# Mutational analysis of a minibinder against an ABC transporter ATP-binding protein

The target is an ABC transporter ATP-binding protein.

Target sequence: MEQPNNTTHFNCLTVILSSKEKQQQLLNEWKENLLLDDSPNYTIVQKNWPVFPYLKLKDHVYLDISSKDIKSTSSAYQSQLKLDSSWEKQSADDLSLLEKIKLQLLHSLLAKRTQIIVEDAFDDLTIAETQELLDILCLLARQKNQTILLFTNNTTIAHSPYIDHLEDAS

Starting minibinder sequence: MTEKEKIEKLMTEDVIEIFKSFPNLRIQLKYAELFVKYAKEDLPEDLAEVAIAAIEKNVKKQLKEIEKRR

All structures and effects on binding described here are computed predictions rather than measurements.

## 1. Tyr38→Phe

With Tyr38→Phe, the predicted interface is better than that of the starting binder. In binder helix 2, Tyr38 rests against target Tyr54; Phe38 keeps this contact and also reaches target Phe52. Removing the hydroxyl may suit these aromatic surroundings. This design becomes the template, the best design so far, in which the next mutation is made.

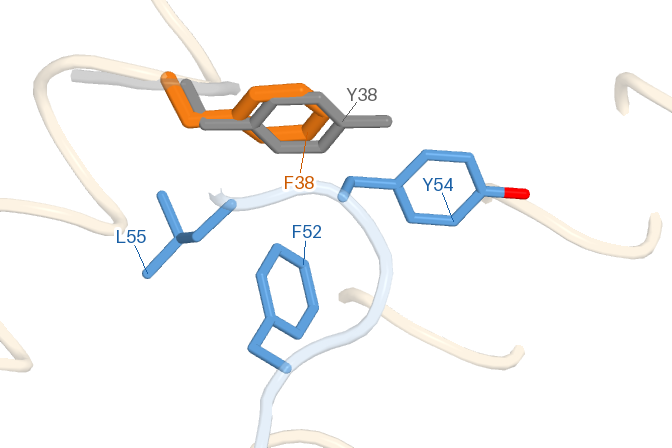
Binder Tyr38→Phe, with the old side chain in gray, the new one in orange, and target Phe52, Tyr54 and Leu55 in blue. Each close-up shows one of several predicted models, with close polar atoms joined by dashes; the description keeps to bonds found in a majority of the models.

## 2. Met11→Phe

Predicted binding under Met11→Phe is greatly improved. Met11, in binder helix 1, touches target Phe52, whereas Phe11 lies against target Tyr54. Nearby, binder Asp14 gains contact with target Phe52 and a hydrogen bond to target Tyr54, which binder Phe35 now also touches. The benefit may come from this wider adjustment rather than the new ring itself. The mutation is carried forward.

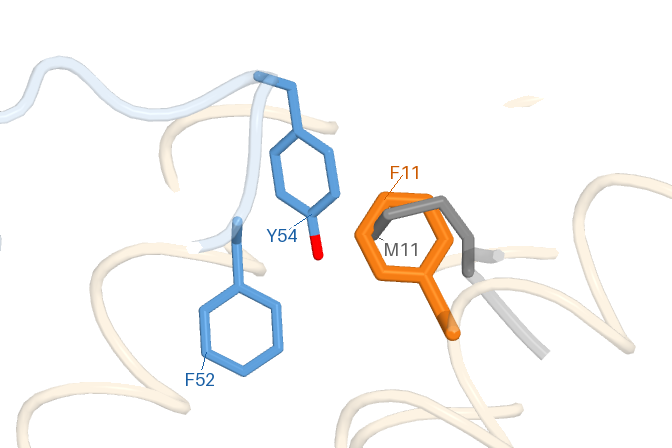
Binder Met11→Phe beside target Phe52 and Tyr54.

## 3. Glu17→Leu

According to the prediction, Glu17→Leu greatly increases binding. Both side chains extend from binder helix 1 to target Pro50 and Phe52, but leucine plausibly covers this nonpolar patch without the cost of stripping water from a charge. Elsewhere, binder Lys30 gains a salt bridge to target Asp64, while binder Tyr31 loses a hydrogen bond to target His60. Leu17 joins Phe38 and Phe11 in the template.

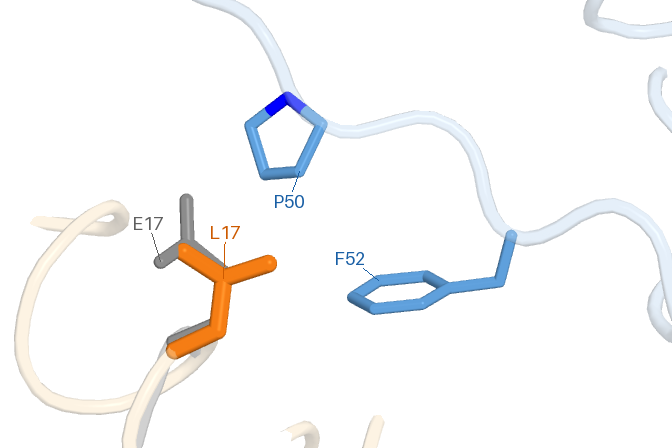
Binder Glu17→Leu beside target Pro50 and Phe52.

## 4. Ser21→Gln

When Ser21→Gln is introduced into binder helix 1, predicted affinity holds. Either residue touches target Pro50 and hydrogen-bonds to target Gln46. That bond uses the binder's backbone, which probably explains why a longer side chain changes little. The template retains Ser21.

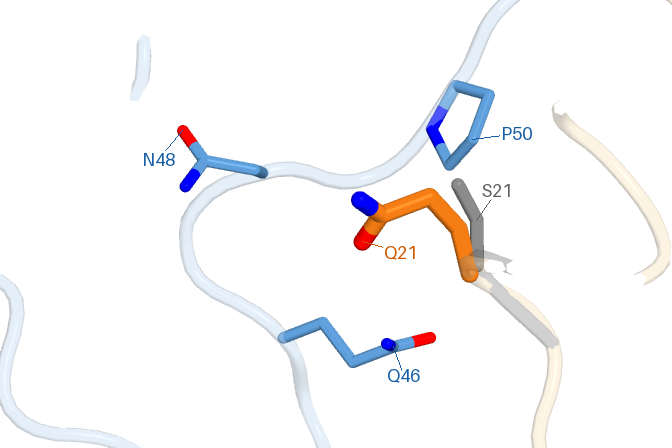
Binder Ser21→Gln with target Gln46, Asn48 and Pro50.

## 5. Phe22→Ala

For the Phe22→Ala design, predicted affinity falls relative to the template. From the loop between binder helices 1 and 2, Phe22 lies against target Trp49 and Pro50. Alanine makes no lasting contact, and binder Leu34 also loses touch with target Asp59. A methyl group seems too small to replace the ring's nonpolar surface, and Phe22 stays.

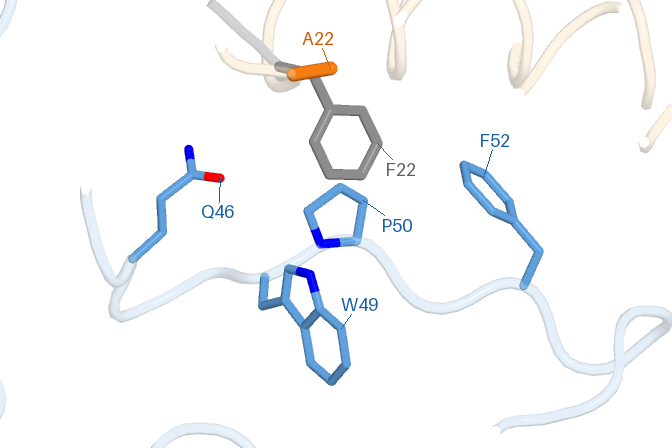
Binder Phe22→Ala with target Gln46, Trp49, Pro50 and Phe52.

## 6. Phe35→Glu

The computed interface for Phe35→Glu is far worse than that of the template. Phe35, in binder helix 2, sits among target Phe52, Tyr54 and Leu55. Glutamate retains only Tyr54, to which it also hydrogen-bonds. Binder Leu10 and Phe11 both lose contact with that tyrosine, and binder Phe22 parts from target Trp49.

A charge within this hydrophobic cluster appears to disturb the surrounding packing. Neither the glutamate's hydrogen bond nor one regained between binder Tyr31 and target His60 compensates, and the mutation is discarded.

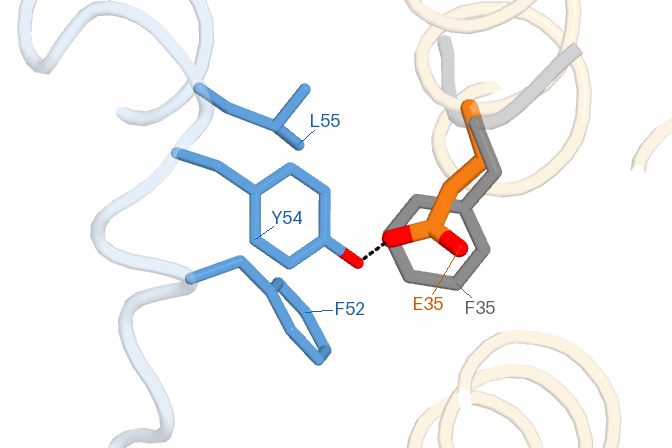
Binder Phe35→Glu with target Phe52, Tyr54 and Leu55.

## 7. Pro23→Ala

Modelled binding under Pro23→Ala is preserved. In the binder loop, alanine touches target Lys31 and Leu34 as proline does, but lacks its main-chain hydrogen bond with target Leu35. Neither that bond nor proline's rigid ring seems essential. The template is unchanged.

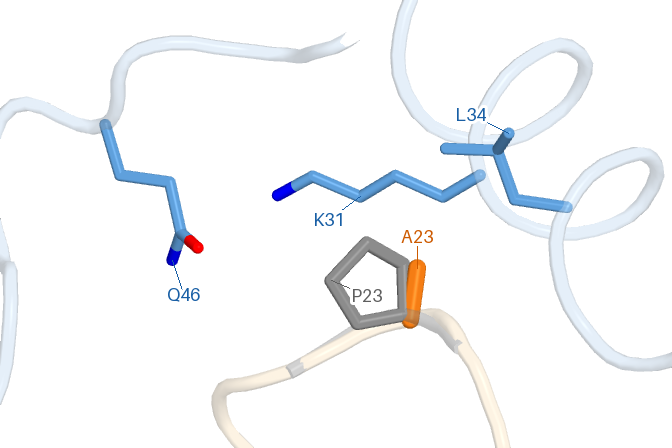
Binder Pro23→Ala near target Lys31, Leu34 and Gln46.

## 8. Ile27→Pro

In the prediction, Ile27→Pro decreases binding. Ile27, in binder helix 2, rests on target Leu63, which proline only grazes. Binder Leu25 loses its main-chain hydrogen bond with target Leu35 and its contact with target Leu36. Binder Phe22 also loses target Trp49, although binder Asn24 gains contact with target Pro40.

Proline restricts the backbone and lacks an amide hydrogen, so it may distort the start of the helix and the adjoining loop. Ile27 is retained.

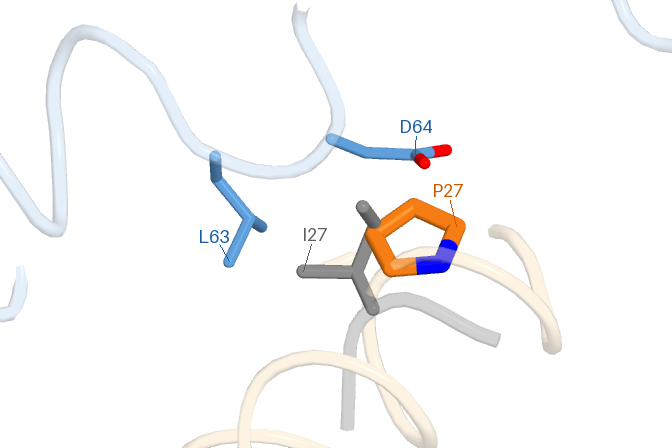
Binder Ile27→Pro beside target Leu63 and Asp64.

## 9. Phe11→Met

When Phe11→Met restores the original residue in binder helix 1, predicted affinity holds. Methionine now touches target Tyr54, just as phenylalanine does. The large gain in design 2 therefore does not imply a lasting need for a ring here. Leu17, acquired since, may help maintain the arrangement, but the contacts do not settle this. The template keeps Phe11.

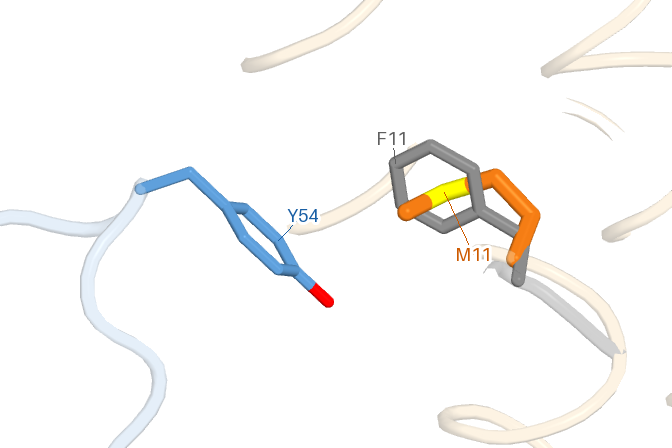
Binder Phe11→Met beside target Tyr54.

## 10. Asn24→Met

For the Asn24→Met design, expected affinity stays level. Asn24, in the binder loop, hydrogen-bonds to the backbone of target Leu34 and Asp37; methionine instead lies against target Leu34 and Pro40. Binder Ile27 gains contact with target Asp64, and binder Pro23 loses its hydrogen bond with target Leu35. New packing may offset the lost polar bonds. The mutation is not adopted.

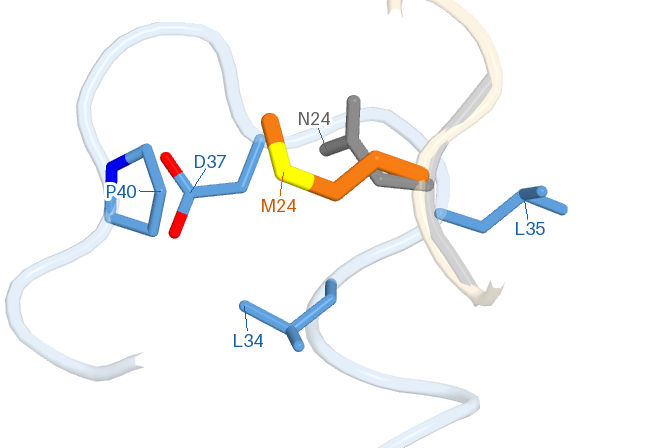
Binder Asn24→Met with target Leu34, Leu35, Asp37 and Pro40.

## 11. Arg70→Phe

The predicted interface for Arg70→Phe is about as good as that of the template. At the binder's C-terminus, arginine touches target Leu36, while phenylalanine reaches both target Leu35 and Leu36. The added hydrophobic contact brings no evident benefit, perhaps because chain ends tend to be mobile. Arg70 remains.

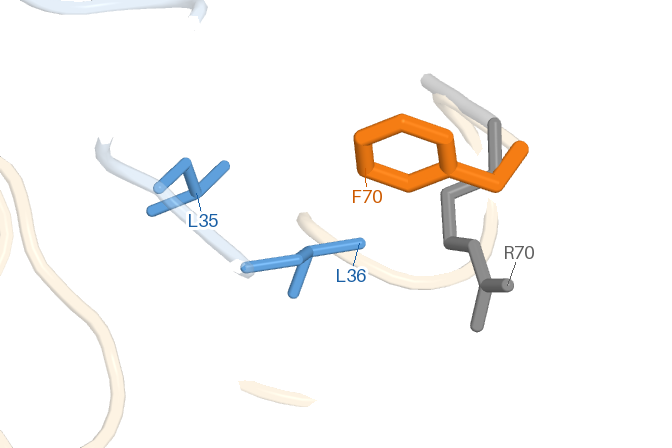
Binder Arg70→Phe beside target Leu35 and Leu36.

## 12. Asn24→Gln

Computed binding under Asn24→Gln is maintained. The longer amide touches target Leu34 but gives up the loop asparagine's hydrogen bonds to the target backbone. Binder Pro23 loses its bond with target Leu35, and binder Leu34 its contact with target Asp59. Together with design 10, this suggests that the asparagine's bonds are dispensable. The template nevertheless keeps Asn24.

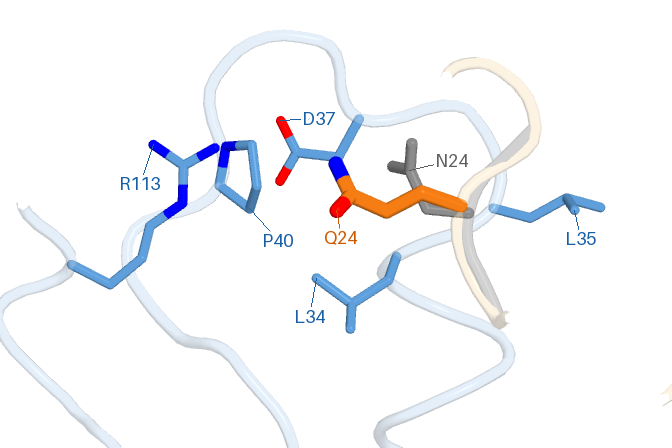
Binder Asn24→Gln with target Leu34, Leu35, Asp37, Pro40 and Arg113.

## 13. Phe35→Met

As modelled, Phe35→Met leaves binding essentially unaffected. From binder helix 2, methionine still meets target Phe52 and Tyr54, though no longer target Leu55. The contrast with glutamate suggests that this position needs nonpolar bulk, which need not be aromatic. Phe35 stays in the template.

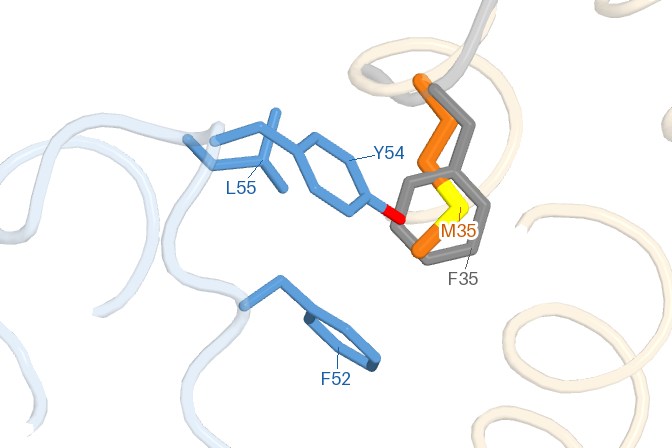
Binder Phe35→Met with target Phe52, Tyr54 and Leu55.

## 14. Pro23→Asn

When Pro23→Asn is placed in the binder loop, expected affinity holds. Asparagine keeps the contact with target Lys31 and the main-chain bond with target Leu35, but loses target Leu34. The position appears to accept a polar side chain as readily as a small one. Pro23 is kept.

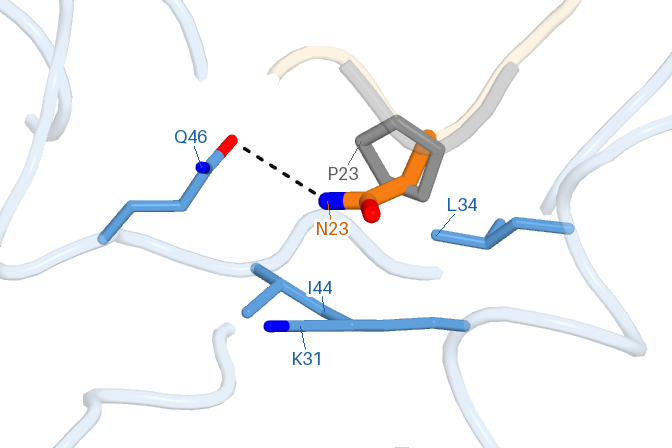
Binder Pro23→Asn near target Lys31, Leu34, Ile44 and Gln46.

## 15. Phe38→Trp

For the Phe38→Trp design, predicted affinity stays level with the template. In the current template, Phe38 of helix 2 touches only target Tyr54. Tryptophan keeps that contact, adds a hydrogen bond to the same residue's backbone and reaches target Leu55. There seems to be room for a larger ring, but the contacts do not explain the absence of a gain. Phe38 remains.

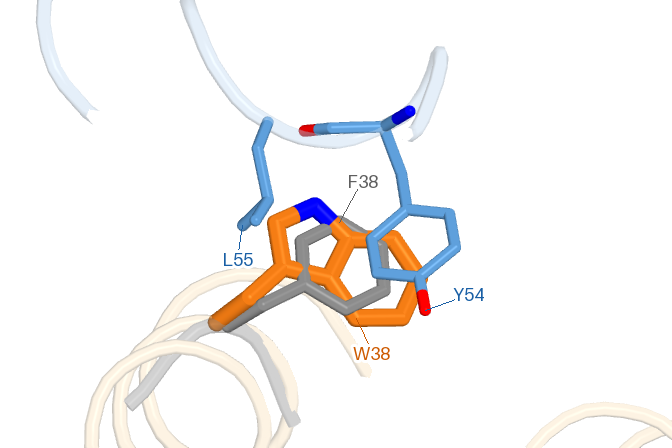
Binder Phe38→Trp beside target Tyr54 and Leu55.

## 16. Tyr31→Met

The modelled interface for Tyr31→Met roughly equals that of the template. Tyr31, in binder helix 2, spans target Phe52, Leu55, His60 and Leu63, of which methionine retains Phe52 and Leu63. Bridging these two hydrophobic residues may be sufficient. The mutation is not carried forward.

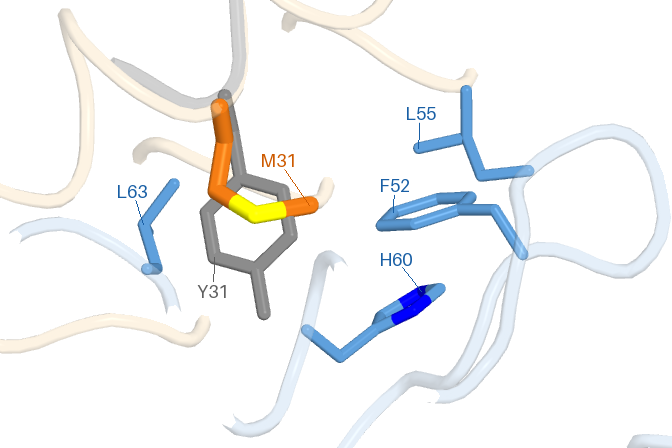
Binder Tyr31→Met with target Phe52, Leu55, His60 and Leu63.

## 17. Ser21→Tyr

Predicted binding under Ser21→Tyr is preserved. At the end of binder helix 1, tyrosine maintains the backbone hydrogen bond to target Gln46 and the contact with target Pro50, and additionally touches target Asn48. As with glutamine, side-chain identity seems to matter little. Ser21 is retained.

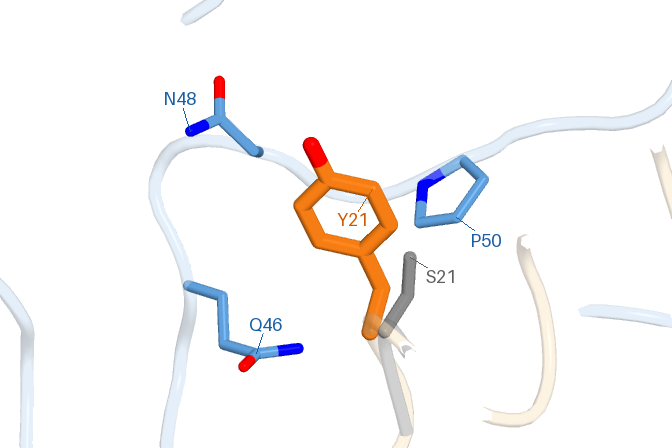
Binder Ser21→Tyr with target Gln46, Asn48 and Pro50.

## 18. Pro23→Tyr

According to the prediction, Pro23→Tyr leaves binding about the same. Like asparagine at this binder loop position, tyrosine loses target Leu34 while keeping target Lys31 and the main-chain bond with target Leu35. Tolerance of small, polar and aromatic replacements argues against a closely fitted pocket. The template does not change.

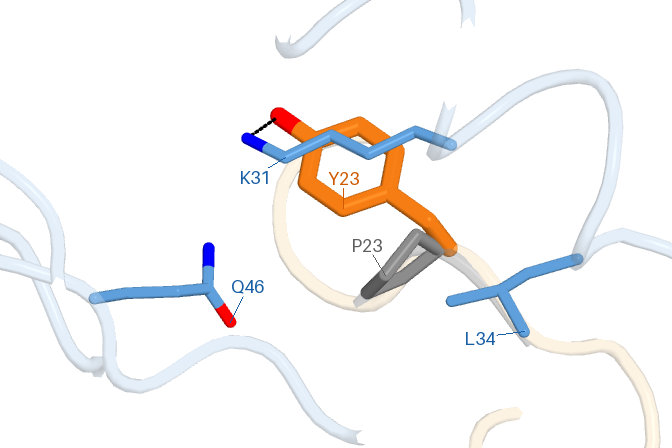
Binder Pro23→Tyr near target Lys31, Leu34 and Gln46.

## 19. Arg69→Gly

When Arg69→Gly is introduced into binder helix 3, computed affinity holds. Although Arg69 forms a salt bridge with target Glu32 in the starting complex, in the template it only brushes target Leu35. Glycine makes no persistent contact, but there is probably little to lose. Arg69 is kept.

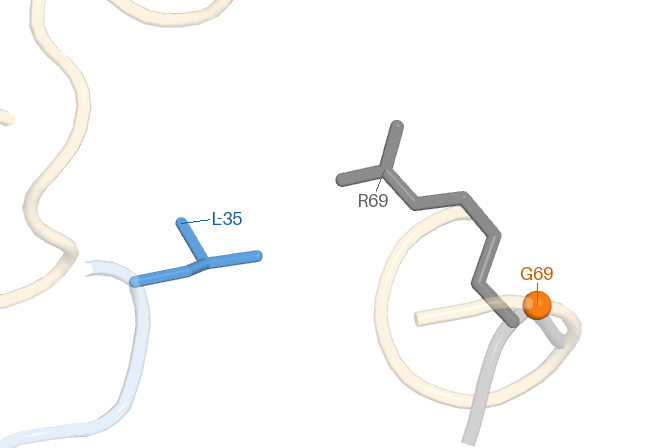
Binder Arg69→Gly near target Leu35.

## The final design and the target's preferences

The best design overall is design 3, which combines Tyr38→Phe, Met11→Phe and Glu17→Leu. It is predicted to bind far better than the starting binder, and its interface is modelled with confidence.

Final sequence: MTEKEKIEKLFTEDVILIFKSFPNLRIQLKYAELFVKFAKEDLPEDLAEVAIAAIEKNVKKQLKEIEKRR

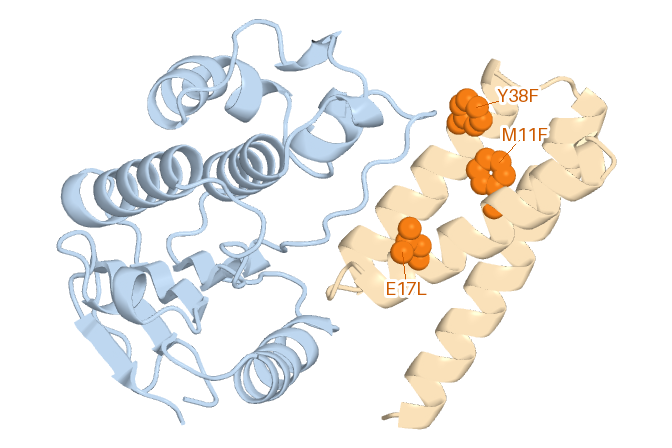
The final complex, with the target in pale blue, the binder in pale orange and the side chains that differ from the start as orange spheres.

The predictions favor a hydrophobic surface over target Trp49, Pro50, Phe52, Tyr54 and Leu55. On the binder, this means leucine rather than glutamate at position 17, a large side chain such as phenylalanine at 22, and phenylalanine or methionine at 35. Position 38 does better with phenylalanine than tyrosine and also accepts tryptophan. Phenylalanine at 11 brings a large gain when introduced, although methionine serves equally once Leu17 is present.

Around this core, the modelled binder covers target Leu63 with Ile27, Tyr31 and its own Leu34, and methionine can stand in at 31. Binder Arg26 and Lys30 pair with target Asp64, binder Asp14 hydrogen-bonds to target Tyr54, and binder Leu25 forms a main-chain bond with target Leu35, though no mutation isolates these polar contacts. Binder positions 21, 23, 24, 69 and 70 tolerate every replacement tried, and extra contacts there bring no predicted gain.

The predictions chiefly favor keeping negative charge away from binder positions 17 and 35, avoiding a loss of bulk at 22, and leaving proline out of position 27.